# Antibody variants against a Treponema helix-turn-helix domain protein

The target is a helix-turn-helix domain protein from Treponema.

Target sequence: MTNEEIHRYVIEKIRLARISKGLSQLEVCTRGNFSQSFYTHVESGRNQPSLMTIIRIAEVLETNPREFFPESEIKSKSEIKKEIAALLEAL

Starting antibody Fv, with heavy (HC) and light (LC) chains each numbered sequentially: VH: QITLKESGPTLVKPTQTLTLTCTFSGFSVSNFSFEASWIRQPPGKALEWLASIYFHNVNVNNPSLKSRLTVTKDTSKNQVVLTMTNMDPVDTATYYCARVDTTYGFHGPLDIWGQGTLVTVSS VL: DIQMTQSPSSLSTSVGDRVTITCRASQDIIDYLAWYQQKPGKAPKLLIYAADSLESGVASRFSGSGSGTDFTFTISSLQPEDVATYFCQQYVSIPFTFGQGTKLEIK

Here is the predicted structure of the unmutated complex.
Amino acid sequence: MTNEEIHRYVIEKIRLARISKGLSQLEVCTRGNFSQSFYTHVESGRNQPSLMTIIRIAEVLETNPREFFPESEIKSKSEIKKEIAALLEAL
Amino acid sequence: QITLKESGPTLVKPTQTLTLTCTFSGFSVSNFSFEASWIRQPPGKALEWLASIYFHNVNVNNPSLKSRLTVTKDTSKNQVVLTMTNMDPVDTATYYCARVDTTYGFHGPLDIWGQGTLVTVSS
Amino acid sequence: DIQMTQSPSSLSTSVGDRVTITCRASQDIIDYLAWYQQKPGKAPKLLIYAADSLESGVASRFSGSGSGTDFTFTISSLQPEDVATYFCQQYVSIPFTFGQGTKLEIK
């Protein structure tokens, strides 16, 4: 997967996790101390979240942050871990 | 040129399951940036968003319809399929599929619409 | 859910007149607002996205403005072919919701 594909994948997983917990974007902002526009732009893909932002979101959603990243037969686990590490370094 | 066309039954009975198909031409449903929505419009009433389907089998439904909706992709036919269970006369509407413009982020506007198909639910 | 309230519900005016339609969101939607035109028996057509951006191929007499909760759609000089129902849509938060529409007619 390209970096852009990983970014879209991560955001879609975050959004689904929030929806499955029954939380509005505003509730995530309140619990995670995000500005509403910042968080909305993260979920829309206009903002790329930092690693720390992803971790804070995962804490608010009570979700393991690894669940937001691809882990499938699309690529080997080794290849996907390598791509995630590269994306995290670019942050 | 990108076009979308809805197909399926125009008359269903209460409690039956509706299946509608949206066929894409000029754009692949396998595209990484693919996103599509199903929308309905009861006669003379407001449009209602039903569901969206995203990259890698992500499907998000309108909470007011709970688990009545399933949206899938058939990549071999370049189609999106809506399944809606337990149809009721209040579900009578024109059903549209539409492409989401993802140029400016996810959850973009609906830039290309199918012509729509009227589905009537009656005994 | 974010409710979208349009005003007016219908409007009758003359060719060449300036038309203004408003849309209010029950919550802050920033600029995640689209305007659509729907003619009888036809699918909606996207006119404006991101509150104020004109879709490619749409006439320049159409415009949008606003941010946050209050939005305005304007036709600078009404043409006969502009007879339609116009509605706004928020695309910030699920469920994505539409205004009830404004039916525009010519006197």
């Amino acid at each position: 997967m390209t970096n852009e594909e990983i970014h879209r994948y991560v955001i879609e997983k975050i959004r689904l996790a929030r929806i499955s917990k029954g939380l509005s974007q505003l509730e995530v902002c309140t619990r995670g101390n995000f500005s509403q526009s910042f968080y909305t732009h993260v979920e829309s893909g206009r903002n790329q979240p930092s690693l720390m932002t992803i971790i804070r979101i995962a804490e608010v959603l009570e979700t393991n942050p690894r669940e937001f990243f691809p882990e499938s037969e699309i690529k080997s686990k080794s290849e996907i871990k390598k791509e995630i590490a590269a994306l995290l370094e670019a942050l | 040129q990108i076009t979308l066309k809805e197909s399926g039954p125009t008359l269903v009975k209460p409690t039956q399951t509706l299946t509608l198909t949206c066929t894409f031409s000029g754009f692949s449903v396998s595209n990484f940036s693919f996103e599509a929505s199903w929308i309905r419009q009861p006669p003379g009433k407001a449009l209602e968003w039903l569901a969206s389907i995203y990259f890698h089998n992500v499907n998000v439904n309108n909470p007011s319809l709970k688990s009545r909706l399933t949206v899938t992709k058939d990549t071999s036919k370049n189609q999106v399929v809506l399944t809606m269970t337990n149809m009721d006369p209040v579900d009578t509407a024109t059903y549209y599929c539409a492409r989401v413009d993802t140029t400016y982020g996810f959850h973009g506007p609906l830039d290309i619409w199918g012509q729509g198909t009227l589905v009537t639910v009656s005994s | 859910d974010i409710q979208m309230t349009q005003s007016p519900s219908s409007l009758s005016t003359s060719v060449g007149d300036r038309v203004t339609i408003t849309c209010r969101a029950s919550q802050d939607i920033i600029d995640y607002l689209a305007w659509y035109q729907q003619k009888p028996g036809k699918a909606p057509k996207l006119l404006i996205y991101a509150a104020d951006s004109l879709e490619s191929g749409v006439a320049s007499r159409f415009s949008g403005s606003g941010s946050g909760t209050d939005f305005t759609f304007t036709i600078s000089s009404l043409q006969p072919e502009d007879v339609a129902t116009y509605f706004c849509q928020q695309y910030v938060s699920i469920p994505f919701t539409f205004g009830q529409g404004t039916k525009l007619e010519i006197k």

All structures here, and all verdicts on whether a replacement strengthens, weakens or preserves binding, are computed rather than measured.

## Round 1: HC H107D

As a result of HC H107D, predicted affinity decreases from that of the starting design, our first incumbent. In CDR-H3, HC H107 rests against target R15 and hydrogen-bonds to it. Aspartate might seem a natural partner for arginine, but it is shorter and has no ring to pack with. That may be the cost, although the variant cannot be placed reliably on the target. The incumbent stays.

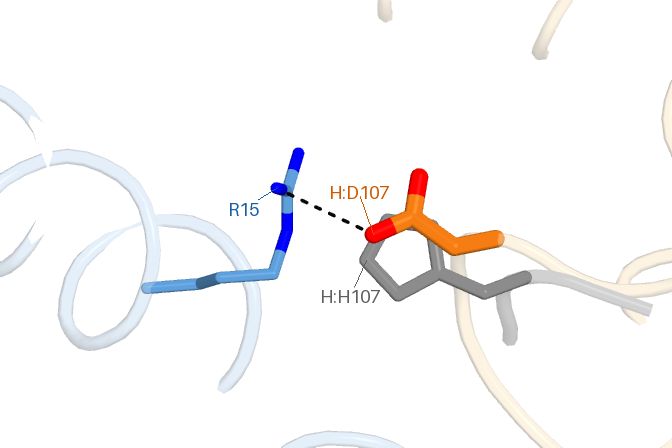
HC H107D beside target R15, with the old side chain gray, the new one orange and the target residue blue. Throughout, dashed lines are the polar contacts of just the one model drawn; a bond that most other predictions lack is treated as absent in the text.

## Round 2: HC F32S + LC I30S

Next to the incumbent, the HC F32S + LC I30S variant is predicted to bind worse. HC F32, in CDR-H1, lies against target E4 and E5, while LC I30, in CDR-L1, covers target S37, T40 and H41. Small, polar serines plausibly give up packing on both helical patches. The variant's binding geometry is uncertain, however, and neither replacement can be blamed alone. Both are dropped.

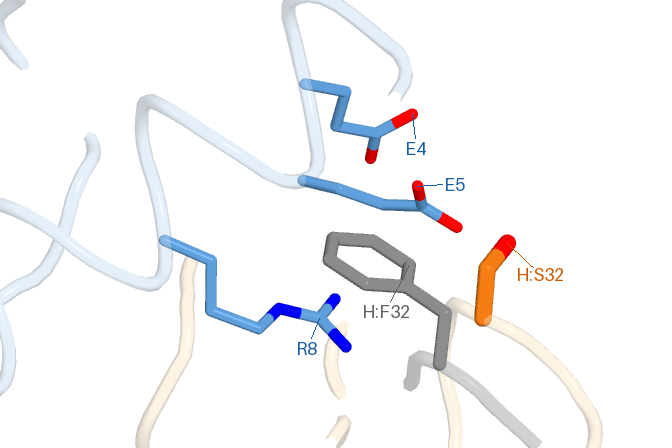
HC F32S with target E4, E5 and R8.

## Round 3: HC F34I + LC Y32N

HC F34I + LC Y32N registers as a computed regression from the incumbent. HC F34, in CDR-H1, only grazes target R8. LC Y32, in CDR-L1, nestles among target T40, H41, S44 and R46, hydrogen-bonding to all but T40. Asparagine lacks tyrosine's reach and broad face, making it the likelier culprit, but the changes come together and yield no dependable model of the complex. We keep the starting design.

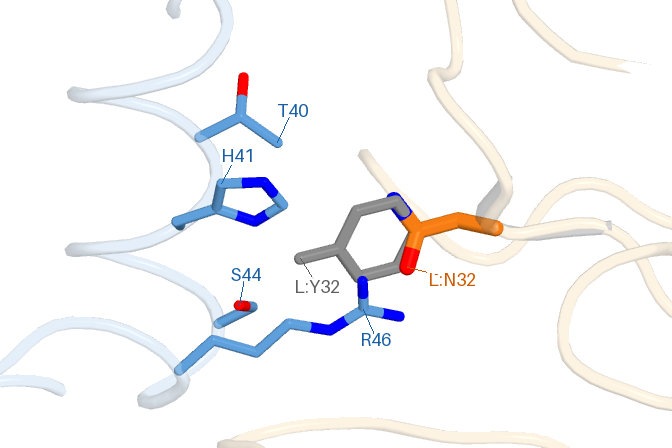
LC Y32N, with the variant laid onto the earlier design's pose, near target T40, H41, S44 and R46.

## Round 4: LC S93D

For the LC S93D variant, binding is predicted to improve greatly. The serine in CDR-L3 hardly reaches target Q25. Aspartate packs against Q25, hydrogen-bonds to its backbone and forms a salt bridge with target R18.

A lone replacement lets us assign credit. The likely explanation is that a carboxylate suits both the nearby positive charge and a backbone donor, putting an almost idle position to work. This variant becomes the incumbent.

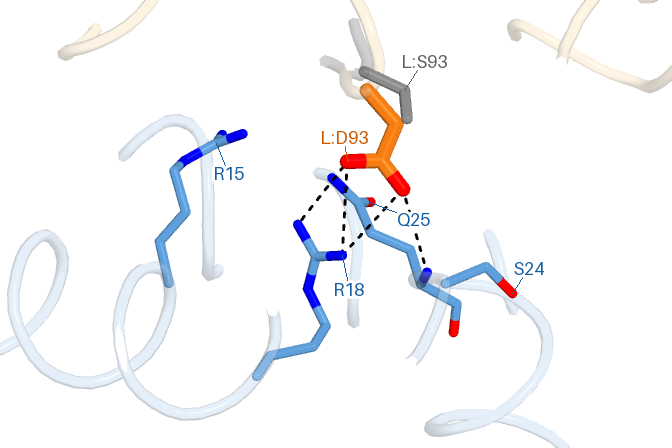
LC S93D with target R15, R18, S24 and Q25.

## Round 5: HC F55W

In comparison to the incumbent, the binder carrying HC F55W shows essentially no change in predicted affinity. The phenylalanine in CDR-H2 skims target R8 and E12. The larger tryptophan settles against target M1 and R8, and neighboring HC H56 gains packing and a hydrogen bond with target E12. The contacts do not explain why these additions bring no benefit. The replacement is not carried forward.

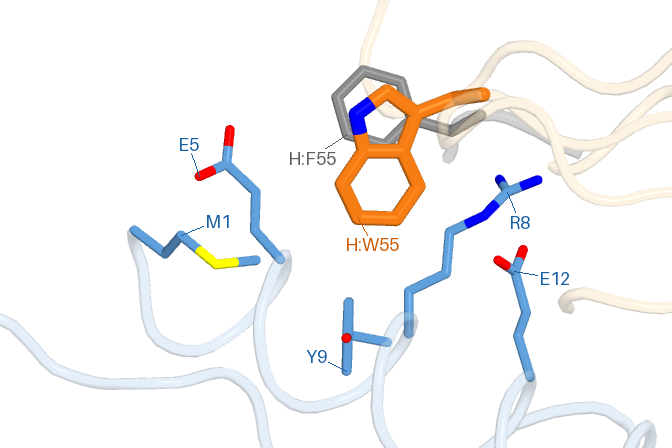
HC F55W with target M1, E5, R8, Y9 and E12.

## Round 6: LC D28H + LC V92Y

As a result of LC D28H + LC V92Y, modelled affinity falls sharply. In CDR-L1, LC H28 keeps the backbone hydrogen bond to target Q36 and adds packing there. In CDR-L3, LC Y92 retains valine's backbone bond to target Q25 and contact with T40, adding packing on Q25 and Q36 and hydrogen bonds to Q36 and T40.

Elsewhere, LC I30 trades target H41 for Q36, LC Y32 loses its hydrogen bond to target R46, and HC F106 leaves target H7. The extra bulk may buy local contacts by disturbing the wider fit. The incumbent stands.

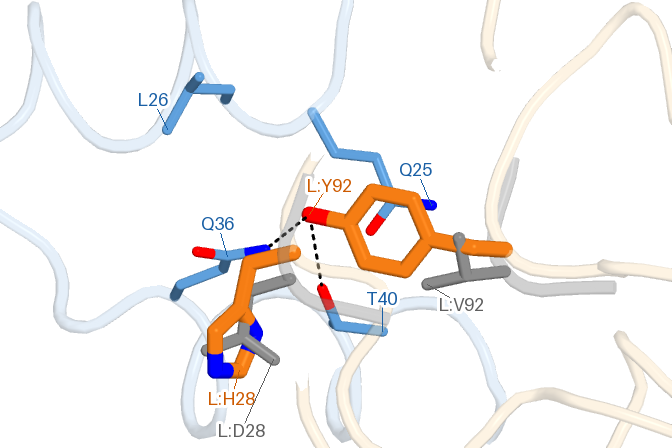
LC D28H + LC V92Y with target Q25, L26, Q36 and T40.

## Round 7: HC F34Q + LC D31K

Next to the incumbent, the HC F34Q + LC D31K variant is expected to bind far worse. In the incumbent, the HC F34 backbone hydrogen-bonds to target R8, and LC D31, in CDR-L1, forms a salt bridge with target R46. Neither new residue holds a consistent contact. Lysine presumably turns attraction to R46 into repulsion, while glutamine may alter how CDR-H1 presents its backbone. We cannot separate these effects, and discard both replacements.

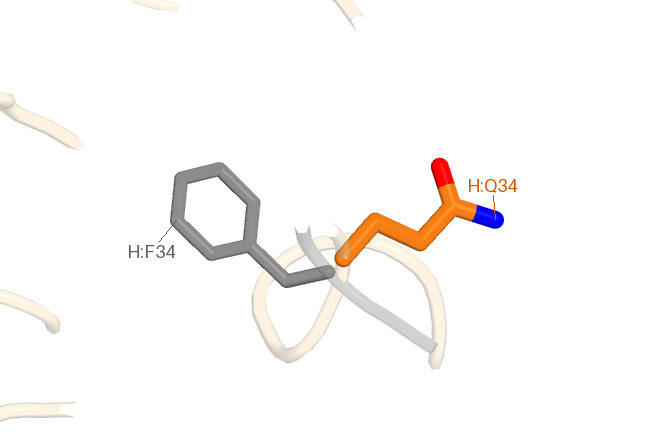
HC F34Q, with the old binder laid onto the new pose and no target residue close enough to draw.

## Round 8: LC Y32L + LC I94L

LC Y32L + LC I94L comes in as a large predicted regression from the incumbent. Leucine at LC 32 loses tyrosine's hydrogen bonds to target H41, S44 and R46, and merely brushes T40, S44 and R46. In CDR-L3, LC L94 keeps isoleucine's contact with target I19 and also reaches R15. HC H107 gains a hydrogen bond to target E12, and LC D93 a salt bridge with target R15. These gains apparently cannot make up for the tyrosine, though neither replacement is tested alone. Neither is kept.

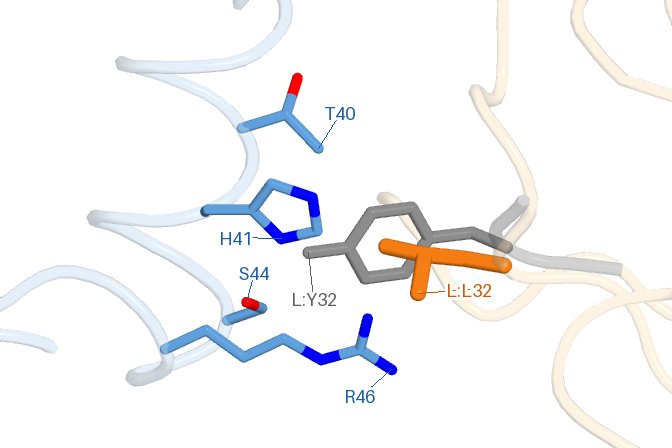
LC Y32L with target T40, H41, S44 and R46.

## Round 9: HC F55W + HC V58D

For the HC F55W + HC V58D variant, computed binding improves over the incumbent. In CDR-H2, HC D58 preserves valine's packing against target L16 and adds a salt bridge with target K13. HC W55, like the phenylalanine before it, makes only glancing contact, here with target M1, E5, R8 and E12.

Because HC F55W alone is neutral in round 5, the gain seems to need HC V58D, by itself or in combination. That does not establish the salt bridge as its cause. Both replacements join LC S93D in the incumbent.

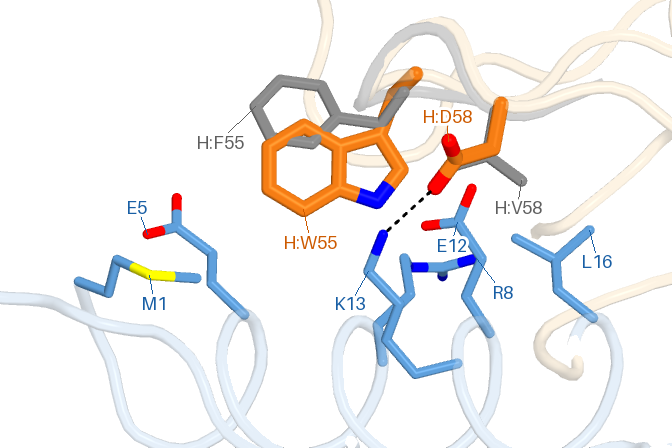
HC F55W + HC V58D with target M1, E5, R8, E12, K13 and L16.

## Round 10: LC I30S + LC Y32S

In comparison to the incumbent, the binder carrying LC I30S + LC Y32S shows a large loss of predicted affinity. LC S30 offers a hydrogen bond to target H41 in place of isoleucine's packing across S37, T40 and H41. LC S32 sustains none of tyrosine's contacts, and LC D28 loses its backbone bond to target Q36. The serines seem too small to hold CDR-L1 against this surface. The incumbent remains.

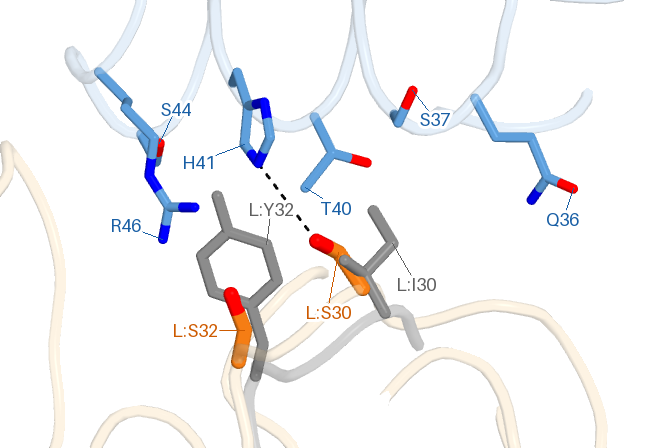
LC I30S + LC Y32S with target Q36, S37, T40, H41, S44 and R46.

## Round 11: HC D58N + LC Y32F

As a result of HC D58N + LC Y32F, expected affinity decreases. Neutral HC N58 still touches target L16 but gives up the salt bridge with K13. LC F32 keeps a ring against target T40, S44 and R46, yet loses the H41 packing and all of tyrosine's hydrogen bonds. Both replacements roughly preserve shape, which suggests that polar chemistry matters at one or both sites. We retain the incumbent.

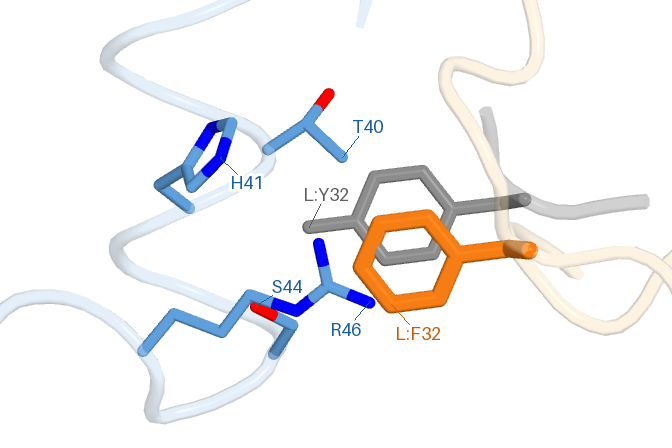
LC Y32F with target T40, H41, S44 and R46.

## Round 12: HC S33R + HC V60I

Next to the incumbent, the HC S33R + HC V60I variant is predicted to bind better. In CDR-H1, HC S33 scarcely meets target R8, whereas arginine bonds to R8 through its backbone and forms a salt bridge with target E4. In CDR-H2, HC I60 lies against target I19, as valine does.

HC F32 gains packing on target E4, HC W55 on target E5, and HC H107 makes a backbone bond with target S44. Meanwhile, HC F106 loses packing on target S44 and G45, and LC I30 on target H41. Charge pairing, fuller hydrophobic contact or both could explain the net gain. The pair enters the incumbent.

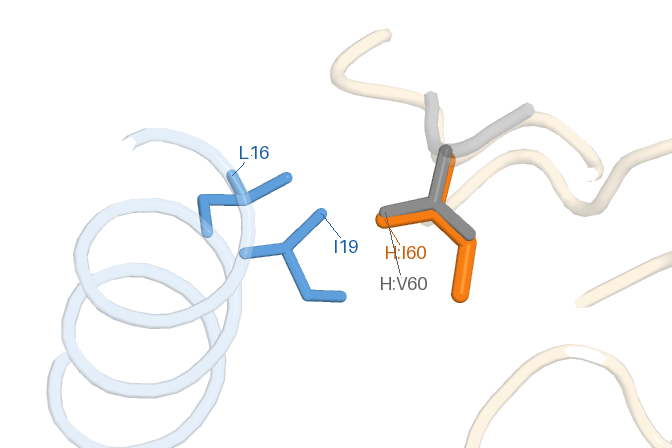
HC V60I with target L16 and I19.

## Round 13: HC F32L + HC I60R

HC F32L + HC I60R marks a steep computed regression from the incumbent. HC L32 still meets target E5 but loses phenylalanine's packing on E4 and backbone bond to R8. HC R60 abandons target I19 for a salt bridge with E12, which places its positive charge near target R8 and R15.

HC Y54 and HC F106 gain some packing, but HC R33 and HC F34 lose their backbone bonds to target R8, and HC Y54 its hydrogen bond to target R15. Repulsion and a loosened CDR-H1 are both plausible causes. Neither replacement is kept.

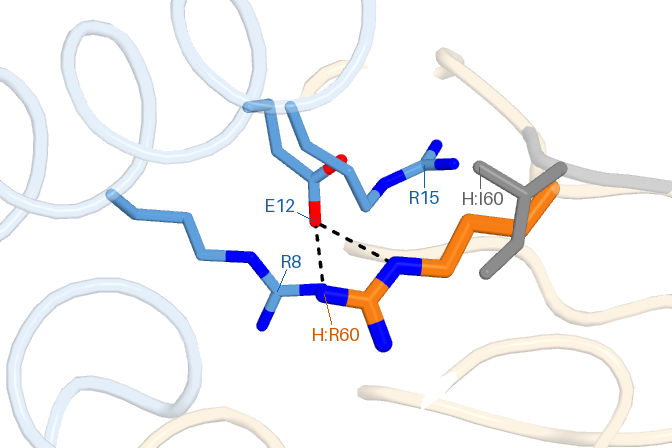
HC I60R, with the old binder laid onto the new pose, near target R8, E12 and R15.

## Round 14: HC R33W + HC F34W

For the HC R33W + HC F34W variant, modelled binding deteriorates relative to the incumbent. HC W33 keeps the backbone bond to target R8, spreads over M1, E5, R8 and Y9, and hydrogen-bonds to E5, but forfeits the E4 salt bridge. HC W34 loses that position's backbone bond to target R8, and HC F32 loses its hold on target E4, E5 and R8.

HC W55 and HC H56 gain hydrogen bonds to target E12, and HC T102 meets target R8. The bulky rings appear to rearrange CDR-H1 at a cost these additions cannot repay. The incumbent holds.

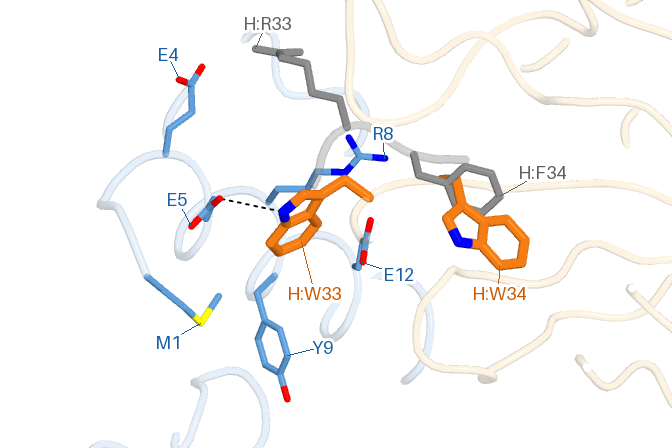
HC R33W + HC F34W with target M1, E4, E5, R8, Y9 and E12.

## Round 15: HC D58A

In comparison to the incumbent, the binder carrying HC D58A shows about the same predicted affinity. Alanine keeps the contact with target L16, shedding both the salt bridge with target K13 and an unfavorable proximity to negatively charged target E12. These effects may cancel. The bridge thus looks dispensable, which points toward LC Y32F as the costlier change in round 11. The incumbent keeps its aspartate.

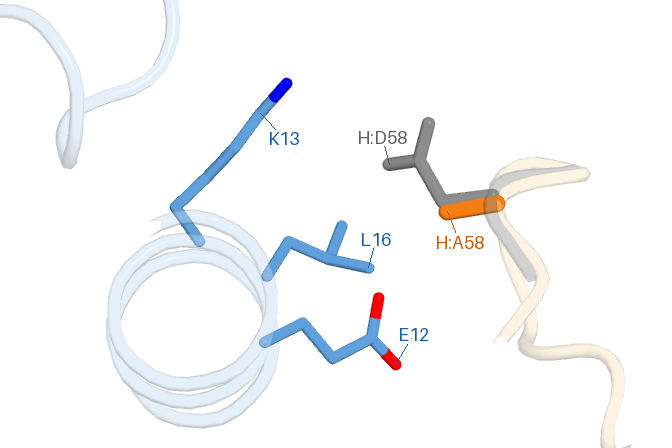
HC D58A with target E12, K13 and L16.

## What the predictions favor

The best design overall is the round 12 variant, carrying HC S33R + HC F55W + HC V58D + HC V60I + LC S93D. It is predicted to bind far better than the start, with a confidently modelled interface.

Its sequence: VH: QITLKESGPTLVKPTQTLTLTCTFSGFSVSNFRFEASWIRQPPGKALEWLASIYWHNDNINNPSLKSRLTVTKDTSKNQVVLTMTNMDPVDTATYYCARVDTTYGFHGPLDIWGQGTLVTVSS VL: DIQMTQSPSSLSTSVGDRVTITCRASQDIIDYLAWYQQKPGKAPKLLIYAADSLESGVASRFSGSGSGTDFTFTISSLQPEDVATYFCQQYVDIPFTFGQGTKLEIK

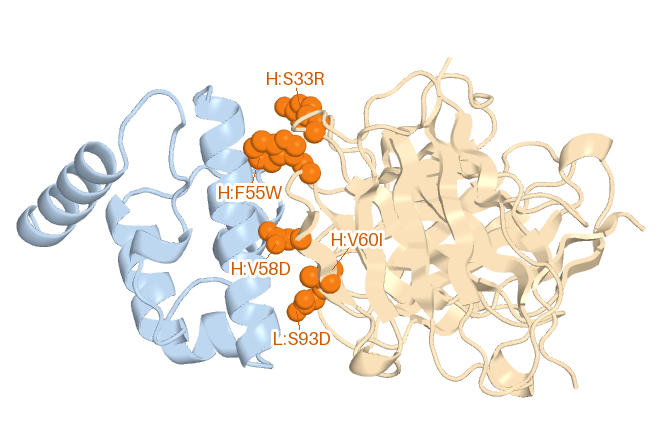
The whole final complex, with the target pale blue, the binder pale orange and side chains that differ from the start as orange spheres.

On the light chain, the predictions most clearly favor aspartate at LC 93, facing target R18 and Q25. They also favor tyrosine at LC 32, offering a ring and hydroxyl to target T40, H41, S44 and R46. Every variant without it fares worse, although each carries a second change. Paired replacements likewise support hydrophobic LC I30 and acidic LC D31.

On the heavy chain, they favor histidine over aspartate at HC 107 and, again on paired evidence, HC F32, R33 and F34 along target E4, E5 and R8, with an aliphatic HC 60 against target I19. HC 55 accepts phenylalanine or tryptophan, and HC 58 aspartate or alanine.

The predictions discourage shrinking the aromatic contacts, placing positive charge beside the target's arginines, and adding bulk that makes new contacts at the expense of established ones.